The target is 1-(5-phosphoribosyl)-5-[(5-phosphoribosylamino)methylideneamino] imidazole-4-carboxamide isomerase from Leptospira interrogans: MIVIPAIDLFDNCAVRLFKGNYEEKKIYSSEPWKLAESFAKNGATLLHLVDLNGARNQLGVNEDSILKIRETTSLKVQLGGGIRDKEKLAYYDKIGINRFILGTAAVTNPDLLKYALDNYGKERVVVAVDARDGIVKIAGWEKDSGIHYRDLLERLVKAGIEHIVFTDIAQDGTLAGPNLEAYREILNSYPFQVIASGGIASLKDLMDLSSLKTKISLYGVITGKALYEGKLDLAKAISSI

The starting design is a 67-residue, three-helix minibinder: RGLDDFDLDDEDDARAAFLALLKRAHDRGDDDTADRLLSYARRYAMGNIDFDELRDELRDFIEEANR

Folding the sequences together gives this model.
């Protein structure tokens, strides 16, 4: 199981700062590659980027930050945010993104999903599945899809998807701890390489996820809030897993 | 610009409102509100919620901020 630090990018800035600066507060850093350098120095191998500008039909807003992260670190980079067409896939491939994270487009545009798999391979295509109380959240259909995450996961298996990020959105942005039973079910029932996301509060939570006795071990864990609040030491987490 | 001055039906104003709310949460040391805001922004960016849902949540954050 690998530990995957996350950076949220908005207008070429990292929009989450480490806790502890209280005289002049900044809502973001204009040097997100320095944060990535710190993660690499602490032993991270894969970085999770979210392009918060990605919902808009604009390319290149965060390009300088992505290129600098690629230039100054040896991190592999996975990126999500607005990857909804072949142009976006080709763009991010060109600037050195290693893994593409598809959200709703994986459900609503099967031809794009097949294109991504055929042209980039199953190792480079990741589907983000967000669920609350077992119901998948899919934009543009209804506020709630009415689709249970099991139904979506079955469709993704049939489509040939190997890698997923599964987020329990009730836990996302909190320190409430991971939904261990959801991950246990998924890892026992499906052939996915699963990345857990949401609610990670401590090293104990990482150890609990790493220790799941399942048919397939958890591939990785995305960490954000606990890392930035100093509740989790990244170097210690990586060395302990 | 005050939080009530944003036209949340306009995507550029919604983006500006998001930044204003994030800055306000940061200035107050309210990490929980900041991380809730970022959770919605990530889901919107991924396409897992639509603009209408994001706008409704931003409106709720503004109401919270004004209490």
């Amino acid at each position: 199981m690998i530990v995957i630090p996350a950076i949220d990018l908005f207008d070429n800035c990292a929009v989450r700062l480490f806790k502890g600066n209280y005289e002049e507060k900044k809502i973001y850093s204009s040097e997100p590659w320095k944060l990535a350098e710190s993660f690499a120095k602490n032993g991270a191998t894969l970085l999770h980027l979210v392009d918060l500008n990605g919902a808009r039909n604009q390319l290149g807003v965060n390009e300088d930050s992505i290129l600098k992260i690629r230039e100054t670190t040896s991190l592999k980079v996975q990126l999500g945010g607005g990857i909804r067409d072949k142009e976006k896939l080709a763009y991010y491939d060109k600037i050195g993104i290693n893994r593409f994270i598809l959200g709703t487009a994986a459900v609503t545009n099967p031809d794009l999903l097949k294109y991504a798999l055929d042209n980039y391979g199953k190792e480079r295509v990741v589907v983000a599945v967000d669920a609350r109380d077992g119901i998948v959240k899919i934009a543009g259909w209804e506020k709630d899809s009415g689709i249970h995450y099991r139904d979506l996961l079955e469709r993704l298996v049939k489509a040939g998807i190997e890698h997923i990020v599964f987020t329990d959105i009730a836990q996302d942005g909190t320190l409430a701890g991971p939904n261990l039973e959801a991950y246990r079910e998924i890892l026992n029932s499906y052939p996915f390489q699963v990345i857990a996301s949401g609610g990670i509060a401590s090293l104990k939570d990482l150890m609990d996820l790493s220790s799941l006795k399942t048919k397939i071990s958890l591939y990785g864990v995305i960490t954000g809030k606990a890392l930035y609040e100093g509740k989790l030491d990244l170097a210690k987490a990586i060395s302990s897993i | 610009r005050g939080l009530d001055d944003f036209d949340l039906d306009d995507e550029d104003d919604a983006r500006a409102a998001f930044l204003a709310l994030l800055k306000r949460a940061h200035d107050r040391g309210d990490d929980d509100t900041a991380d809730r805001l970022l959770s919605y922004a990530r889901r919107y960016a991924m396409g897992n919620i639509d603009f209408d849902e994001l706008r409704d949540e931003l409106r709720d954050f503004i109401e919270e901020a004004n209490r």

The site mixes hydrophobic side chains (target Phe10, Val15, Leu52) with acidic ones (target Asp8, Asp130, Asp172) and basic ones (target Arg16, Lys19, Lys225). Below, residues belong to the binder unless marked as the target's. All structures and binding effects are computed, and none has been checked by experiment. The starting design is the first running best.

## Variant 1

Problem: Arg15 touches target Phe10 and Asp11, Asp35 forms salt bridges with target Arg16 and Lys225, Leu38 rests against target Arg16, and Met46 meets target Gly80 and Ile101. What does R15F/D35N/L38V/M46Q do?

Solution: The modelled interaction gets much weaker. Asn35 still touches target Lys225 but makes no salt bridges, and Gln46 only grazes the surface. Lost charge pairing and packing probably outweigh Val38's new contacts with target Asp8 and Val15.

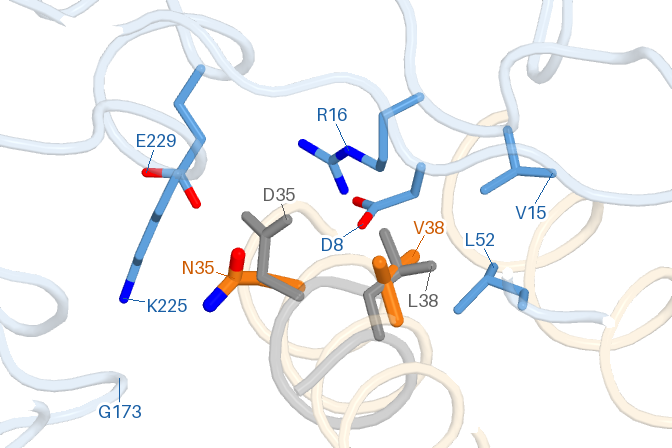
D35N/L38V, with old side chains gray, new ones orange, and target residues including Asp8, Arg16 and Lys225 blue. Here and below, any dashes link polar atoms that lie close in one sampled model; the text goes by what most predictions agree on, which may be fewer bonds.

## Variant 2

Problem: Arg15 and Leu19 contact target Phe10. In the loop, Asn48 hydrogen-bonds to target Thr104 and Asp130, while Asp50 skims target Ala139. How does R15Q/L19F/N48G/D50E fare?

Solution: It is predicted to diminish binding. Glu50 bonds to the backbone of target Gly140, but Gly48 loses the asparagine's hydrogen bonds, a plausible cause.

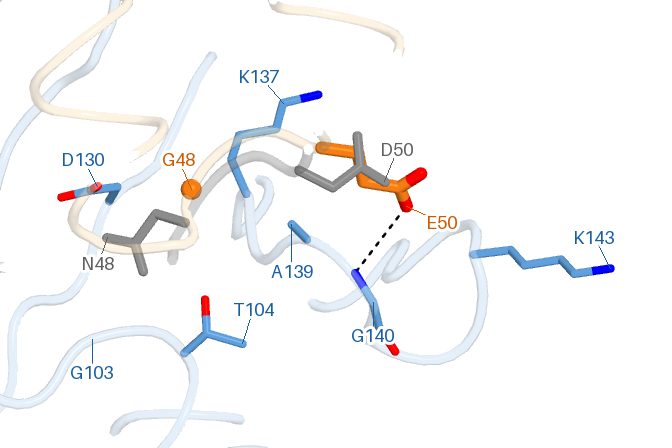
N48G/D50E beside target Thr104, Asp130 and Gly140.

## Variant 3

Problem: Asp31 pairs with target Lys19, and Asp35 with target Arg16 and Lys225. Ser39 hydrogen-bonds to target Asp172, and Asp50 lies near target Ala139. What follows from D31E/D35Q/S39K/D50Y?

Solution: The set is predicted to be deleterious. Lys39 bonds to the backbone of target Ile169 and Tyr50 leans on target Ala139, but these apparently cannot replace the salt bridges lost at positions 31 and 35.

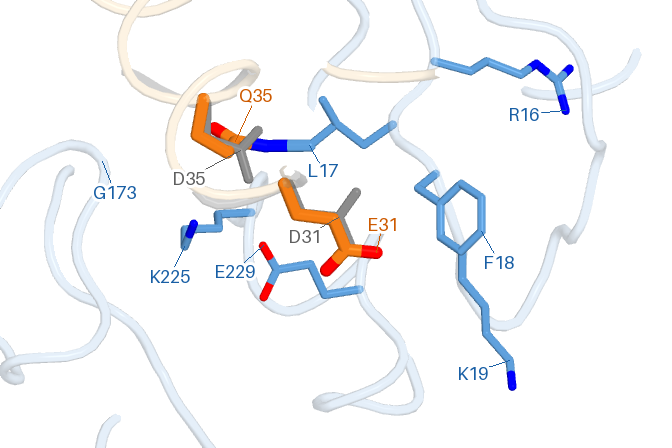
D31E/D35Q near target Arg16, Lys19, Lys225 and Glu229.

## Variant 4

Problem: Leu22 brushes target Val15, Arg42 bridges target Asp8 and Asp172, and Asn48 bonds to target Asp130. What happens with L22Q/R42Q/N48D?

Solution: Predicted binding falls sharply. The binder cannot be placed reliably, so its new contacts are unknown. Removing the positive charge between two target acids is a reasonable suspect.

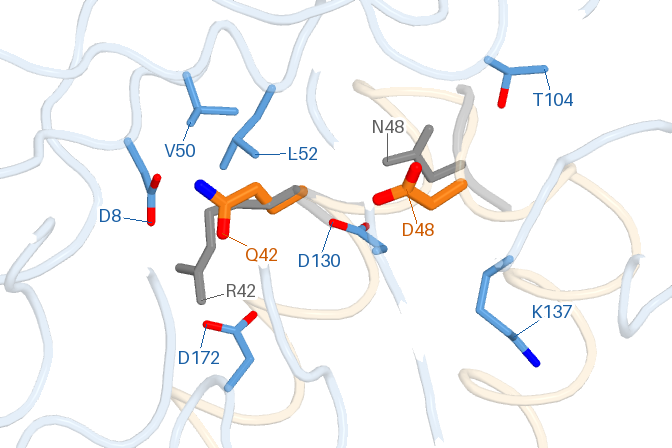
R42Q/N48D laid onto the earlier design's pose, near target Asp8, Asp130 and Asp172.

## Variant 5

Problem: Arg15 and Leu19 touch target Phe10, Tyr44 touches target Ala55, and Asn48 bonds to target Thr104 and Asp130. How does R15F/L19M/Y44L/N48D compare?

Solution: It is predicted to be neutral. Phe15 moves to target Arg56, while Met19 and Leu44 keep the old partners. Asp48 faces the like charge of target Asp130 but retains a backbone bond to target Ala139. This tolerance points toward R42Q or L22Q as the trouble in variant 4.

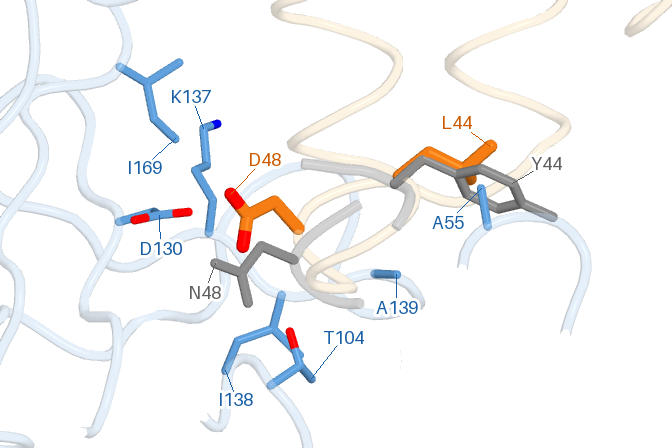
N48D/Y44L with target Ala55, Asp130 and Ala139.

## Variant 6

Problem: Leu38 lies against target Arg16, Asn48 bonds to target Thr104, Asp130 and Ala139, and Asp50 makes only glancing contact. What does L38A/N48Q/D50S do?

Solution: The modelled interaction becomes far weaker. Ala38 hardly reaches the target, Ser50 remains peripheral, and Gln48 holds only target Asp130. Both the reduced packing and the rearranged loop bonds may contribute.

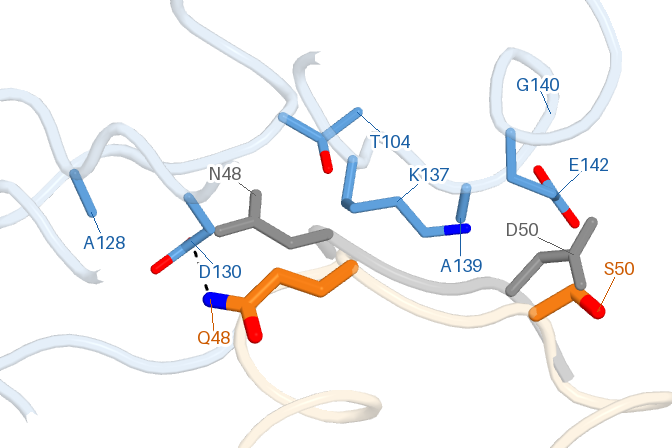
N48Q/D50S near target Thr104, Asp130 and Ala139.

## Variant 7

Problem: Arg43 touches target Ile169, whereas Arg28 and Asp56 have no lasting target partner. What comes of R28Y/R43H/D56Y?

Solution: These mutations are predicted to diminish binding. His43 gains hydrogen bonds to target Asp130 and Asp172, and neither tyrosine engages the target, so the contacts do not explain the decline.

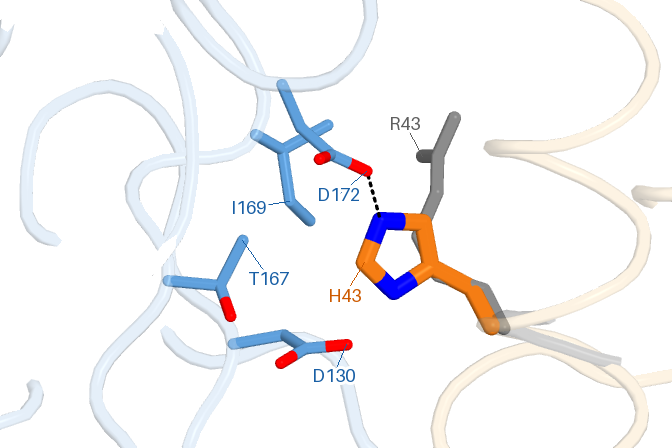
R43H among target Asp130, Ile169 and Asp172.

## Variant 8

Problem: Arg15 contacts target Phe10 and Asp11, Lys23 touches target Ile27, and Arg28 is off the interface. What about R15L/K23V/R28K?

Solution: Predicted binding is essentially unchanged. Val23 keeps target Ile27, and Leu15 lies against target Phe10 and Arg56, suggesting that the salt bridge to target Asp11 is dispensable.

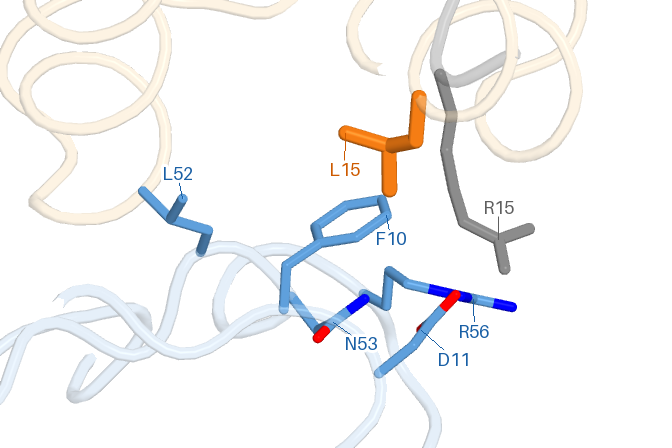
R15L beside target Phe10, Asp11 and Arg56.

## Variant 9

Problem: Glu11 grazes target Arg56, Arg43 touches target Ile169, Asn48 bonds to target Thr104 and Asp130, and Phe51 has no steady target contact. How does E11P/R43Q/N48S/F51H fare?

Solution: It is predicted to boost binding and becomes the running best. Ser48 keeps bonds to target Asp130 and Ala139 and touches target Lys137, while Gln43 stays on target Ile169. Met46 gains a backbone bond to target Thr104. A small polar residue may seat the loop better, although no mutation is tested alone.

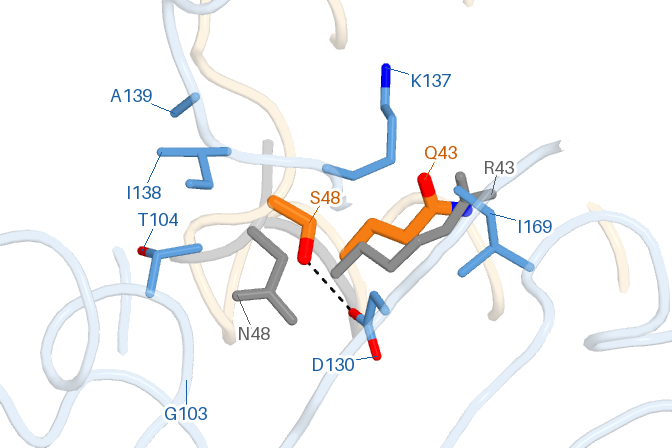
N48S/R43Q with target Thr104, Asp130, Lys137 and Ile169.

## Variant 10

Problem: Pro11 skims target Arg56, and Leu22 target Val15. Tyr44 rests on target Ala55, and Ala45 on target Leu52. What does P11K/L22M/Y44I/A45M do?

Solution: The modelled interaction weakens greatly. Both methionines add contacts, but Ile44 loses its partner, Lys11 approaches the positive target Arg84, and the salt bridges of Asp12 and Arg15 vanish. Repulsion or extra bulk may displace the first helix.

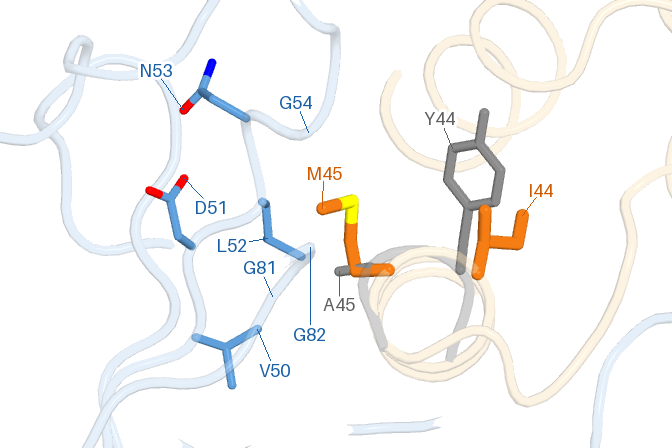
A45M/Y44I near target Leu52, Gly54 and Gly81.

## Variant 11

Problem: Arg15 contacts target Phe10 and Asp11, and Leu19 target Phe10 and Tyr28. Asp32 pairs with target Lys225 but sits near target Glu229. What follows from R15M/L19N/D32E?

Solution: The combination is predicted to be beneficial and is carried forward as the running best. Met15 and Asn19 touch target Phe10, and Glu32 leaves the interface. Phe18 now meets target Leu52, and His26 target Leu17. This added packing and reduced repulsion between acids could both help.

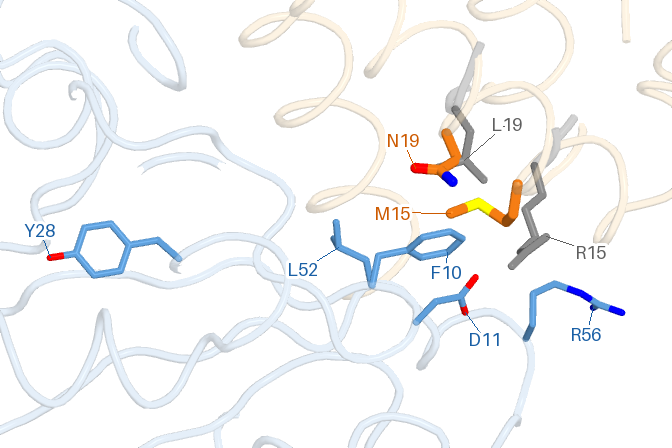
R15M/L19N beside target Phe10, Asp11 and Tyr28.

## Variant 12

Problem: Pro11 touches target Arg56, Met15 target Phe10, and Leu38 target Arg16, while Asp31 pairs with target Lys19. How does P11Y/M15F/D31E/L38Q compare?

Solution: It is predicted to be strongly deleterious. Tyr11 disengages and Glu31 loses the salt bridge. Gln38 hydrogen-bonds to target Asp8 and Arg16, but perhaps that does not repay the cost of stripping water from an amide.

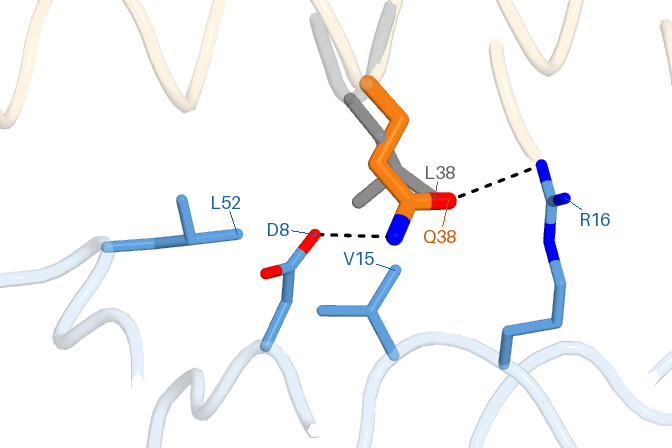
L38Q among target Asp8, Val15 and Arg16.

## Variant 13

Problem: Met15 lies on target Phe10, while Lys23 and Glu32 lack steady target partners. What happens with M15L/K23Q/E32D?

Solution: The modelled interaction stays about as strong. Leu15 touches target Phe10 and Arg56. Asp32 again pairs with target Lys225 close to target Glu229, so attraction and repulsion may roughly cancel.

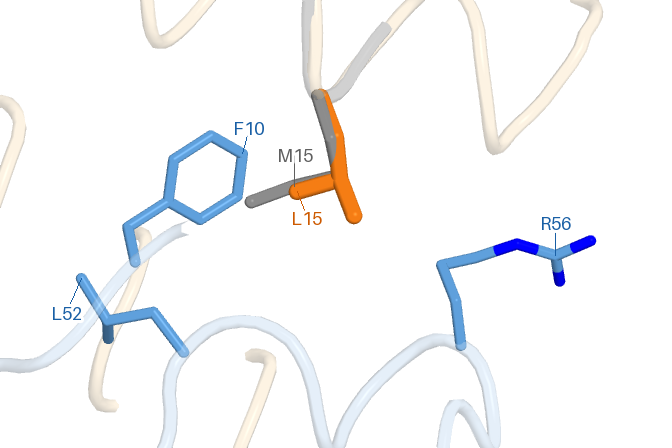
M15L with target Phe10, Leu52 and Arg56.

## Variant 14

Problem: Met15 and Asn19 share target Phe10, and Lys23 remains off the interface. What does M15L/N19A/K23Q do?

Solution: The predicted effect is neutral, leaving variant 11 the running best. Leu15 and even the small Ala19 reach target Phe10, so this patch seems to accept varied side chains.

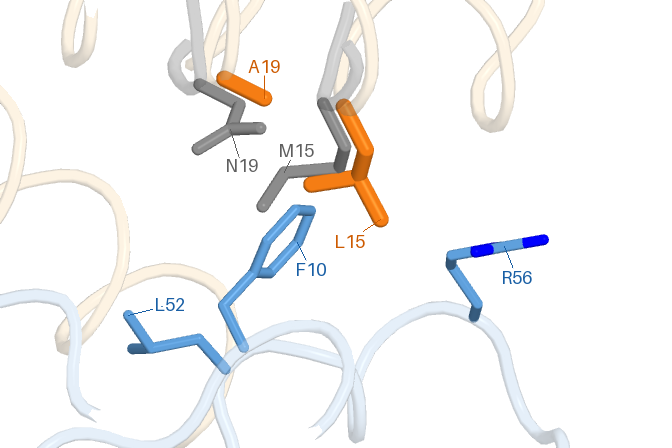
M15L/N19A near target Phe10, Leu52 and Arg56.

## Variant 15

Problem: His26 touches target Leu17, Asp35 bridges target Arg16 and Lys225, and Leu38 leans on that same arginine. What comes of H26S/D35E/L38G?

Solution: Predicted binding is greatly diminished. Ser26 touches target Ile27 instead, Glu35 forms no salt bridges, and Gly38 loses contact. The acid's length probably matters along with its charge, and glycine may also destabilize the helix.

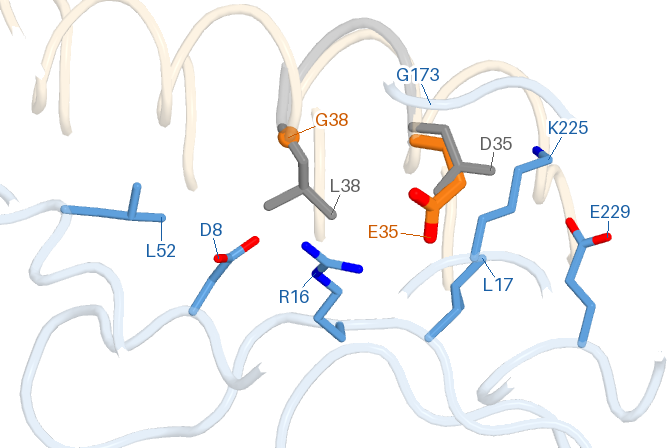
D35E/L38G beside target Arg16, Gly173 and Lys225.

## Variant 16

Problem: Pro11 rests on target Arg56, Phe18 on target Leu52, and Leu22 on target Val15. How does P11A/F18Y/L22E fare?

Solution: The modelled interaction gets far weaker. Tyr18 keeps its partner, but Ala11 loses contact and Glu22 only brushes target Val15 and Arg16. A carboxylate is probably a poor substitute for leucine beside a hydrophobic valine.

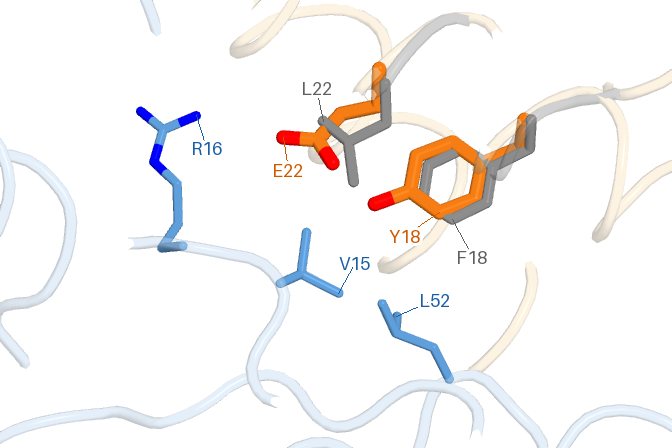
F18Y/L22E with target Val15, Arg16 and Leu52.

## Variant 17

Problem: Phe18 touches target Leu52, and His26 target Leu17. Asp31 pairs with target Lys19, and Glu53 with target Lys137. What about F18Y/H26D/D31F/E53F?

Solution: A large loss of binding is predicted. Phe31 finds the target's own Phe18 and Asp26 meets target Ile27, but Tyr18 loosens and both salt bridges disappear. The new packing seems unable to compensate.

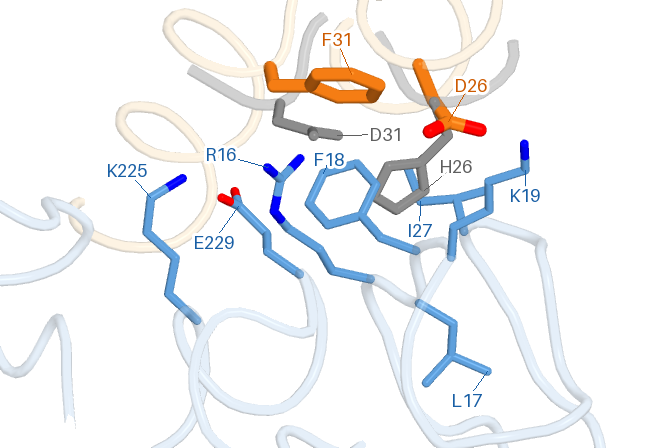
D31F/H26D near target Leu17, Phe18, Lys19 and Ile27.

## Variant 18

Problem: Pro11 touches target Arg56, Asp35 bridges target Arg16 and Lys225, Ser39 bonds to target Asp172, and Gln43 meets target Ile169. What does P11D/D35H/S39V/Q43F do?

Solution: It is predicted to be highly deleterious. Phe43 keeps its partner and His35 hydrogen-bonds to target Arg16, but the salt bridges are gone, Asp11 disengages, and Val39 lacks serine's hydroxyl. The lost polar pairings are a likely cause.

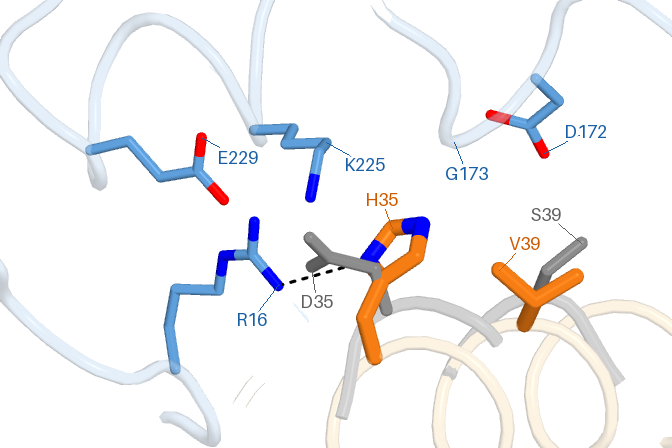
D35H/S39V beside target Arg16, Asp172 and Lys225.

## What the predictions favor

The overall best is variant 11, which carries E11P/R15M/L19N/D32E/R43Q/N48S/F51H and is predicted to bind far more strongly than the start: RGLDDFDLDDPDDAMAAFNALLKRAHDRGDDETADRLLSYARQYAMGSIDHDELRDELRDFIEEANR

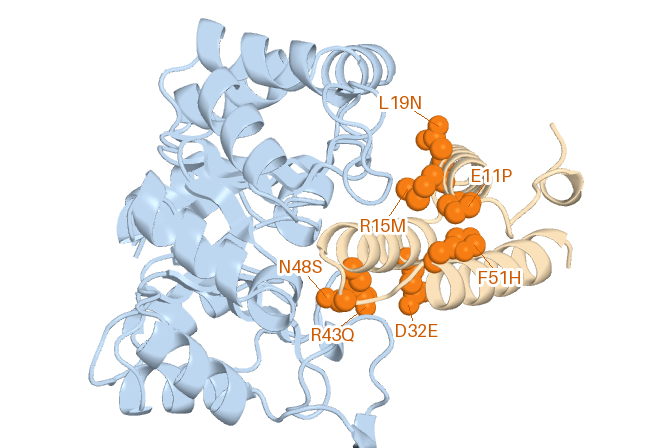
The whole final complex, with the target pale blue, the binder pale orange and side chains that differ from the start as orange spheres.

Because mutations come in groups, preferences at single positions are inferences. The predictions favor a second helix that matches the target's charges: short acids at Asp31 and Asp35 for target Lys19, Arg16 and Lys225, a hydroxyl at Ser39 for target Asp172, and Arg42 between target Asp8 and Asp172. Leu38, a small Ala45 and Met46 supply the packing. In the loop, a compact polar Ser48 suits target Asp130, alongside backbone bonds to target Thor104 and Ala139.

On the first helix, the predictions favor hydrophobic Phe18 and Leu22 against target Leu52 and Val15, with His26 on target Leu17. Positions 15 and 19, around target Phe10, are more permissive. The models argue against lengthening or neutralizing Asp31 and Asp35, removing the charge of Arg42, and replacing Leu22 or Leu38, even when the replacement adds contacts.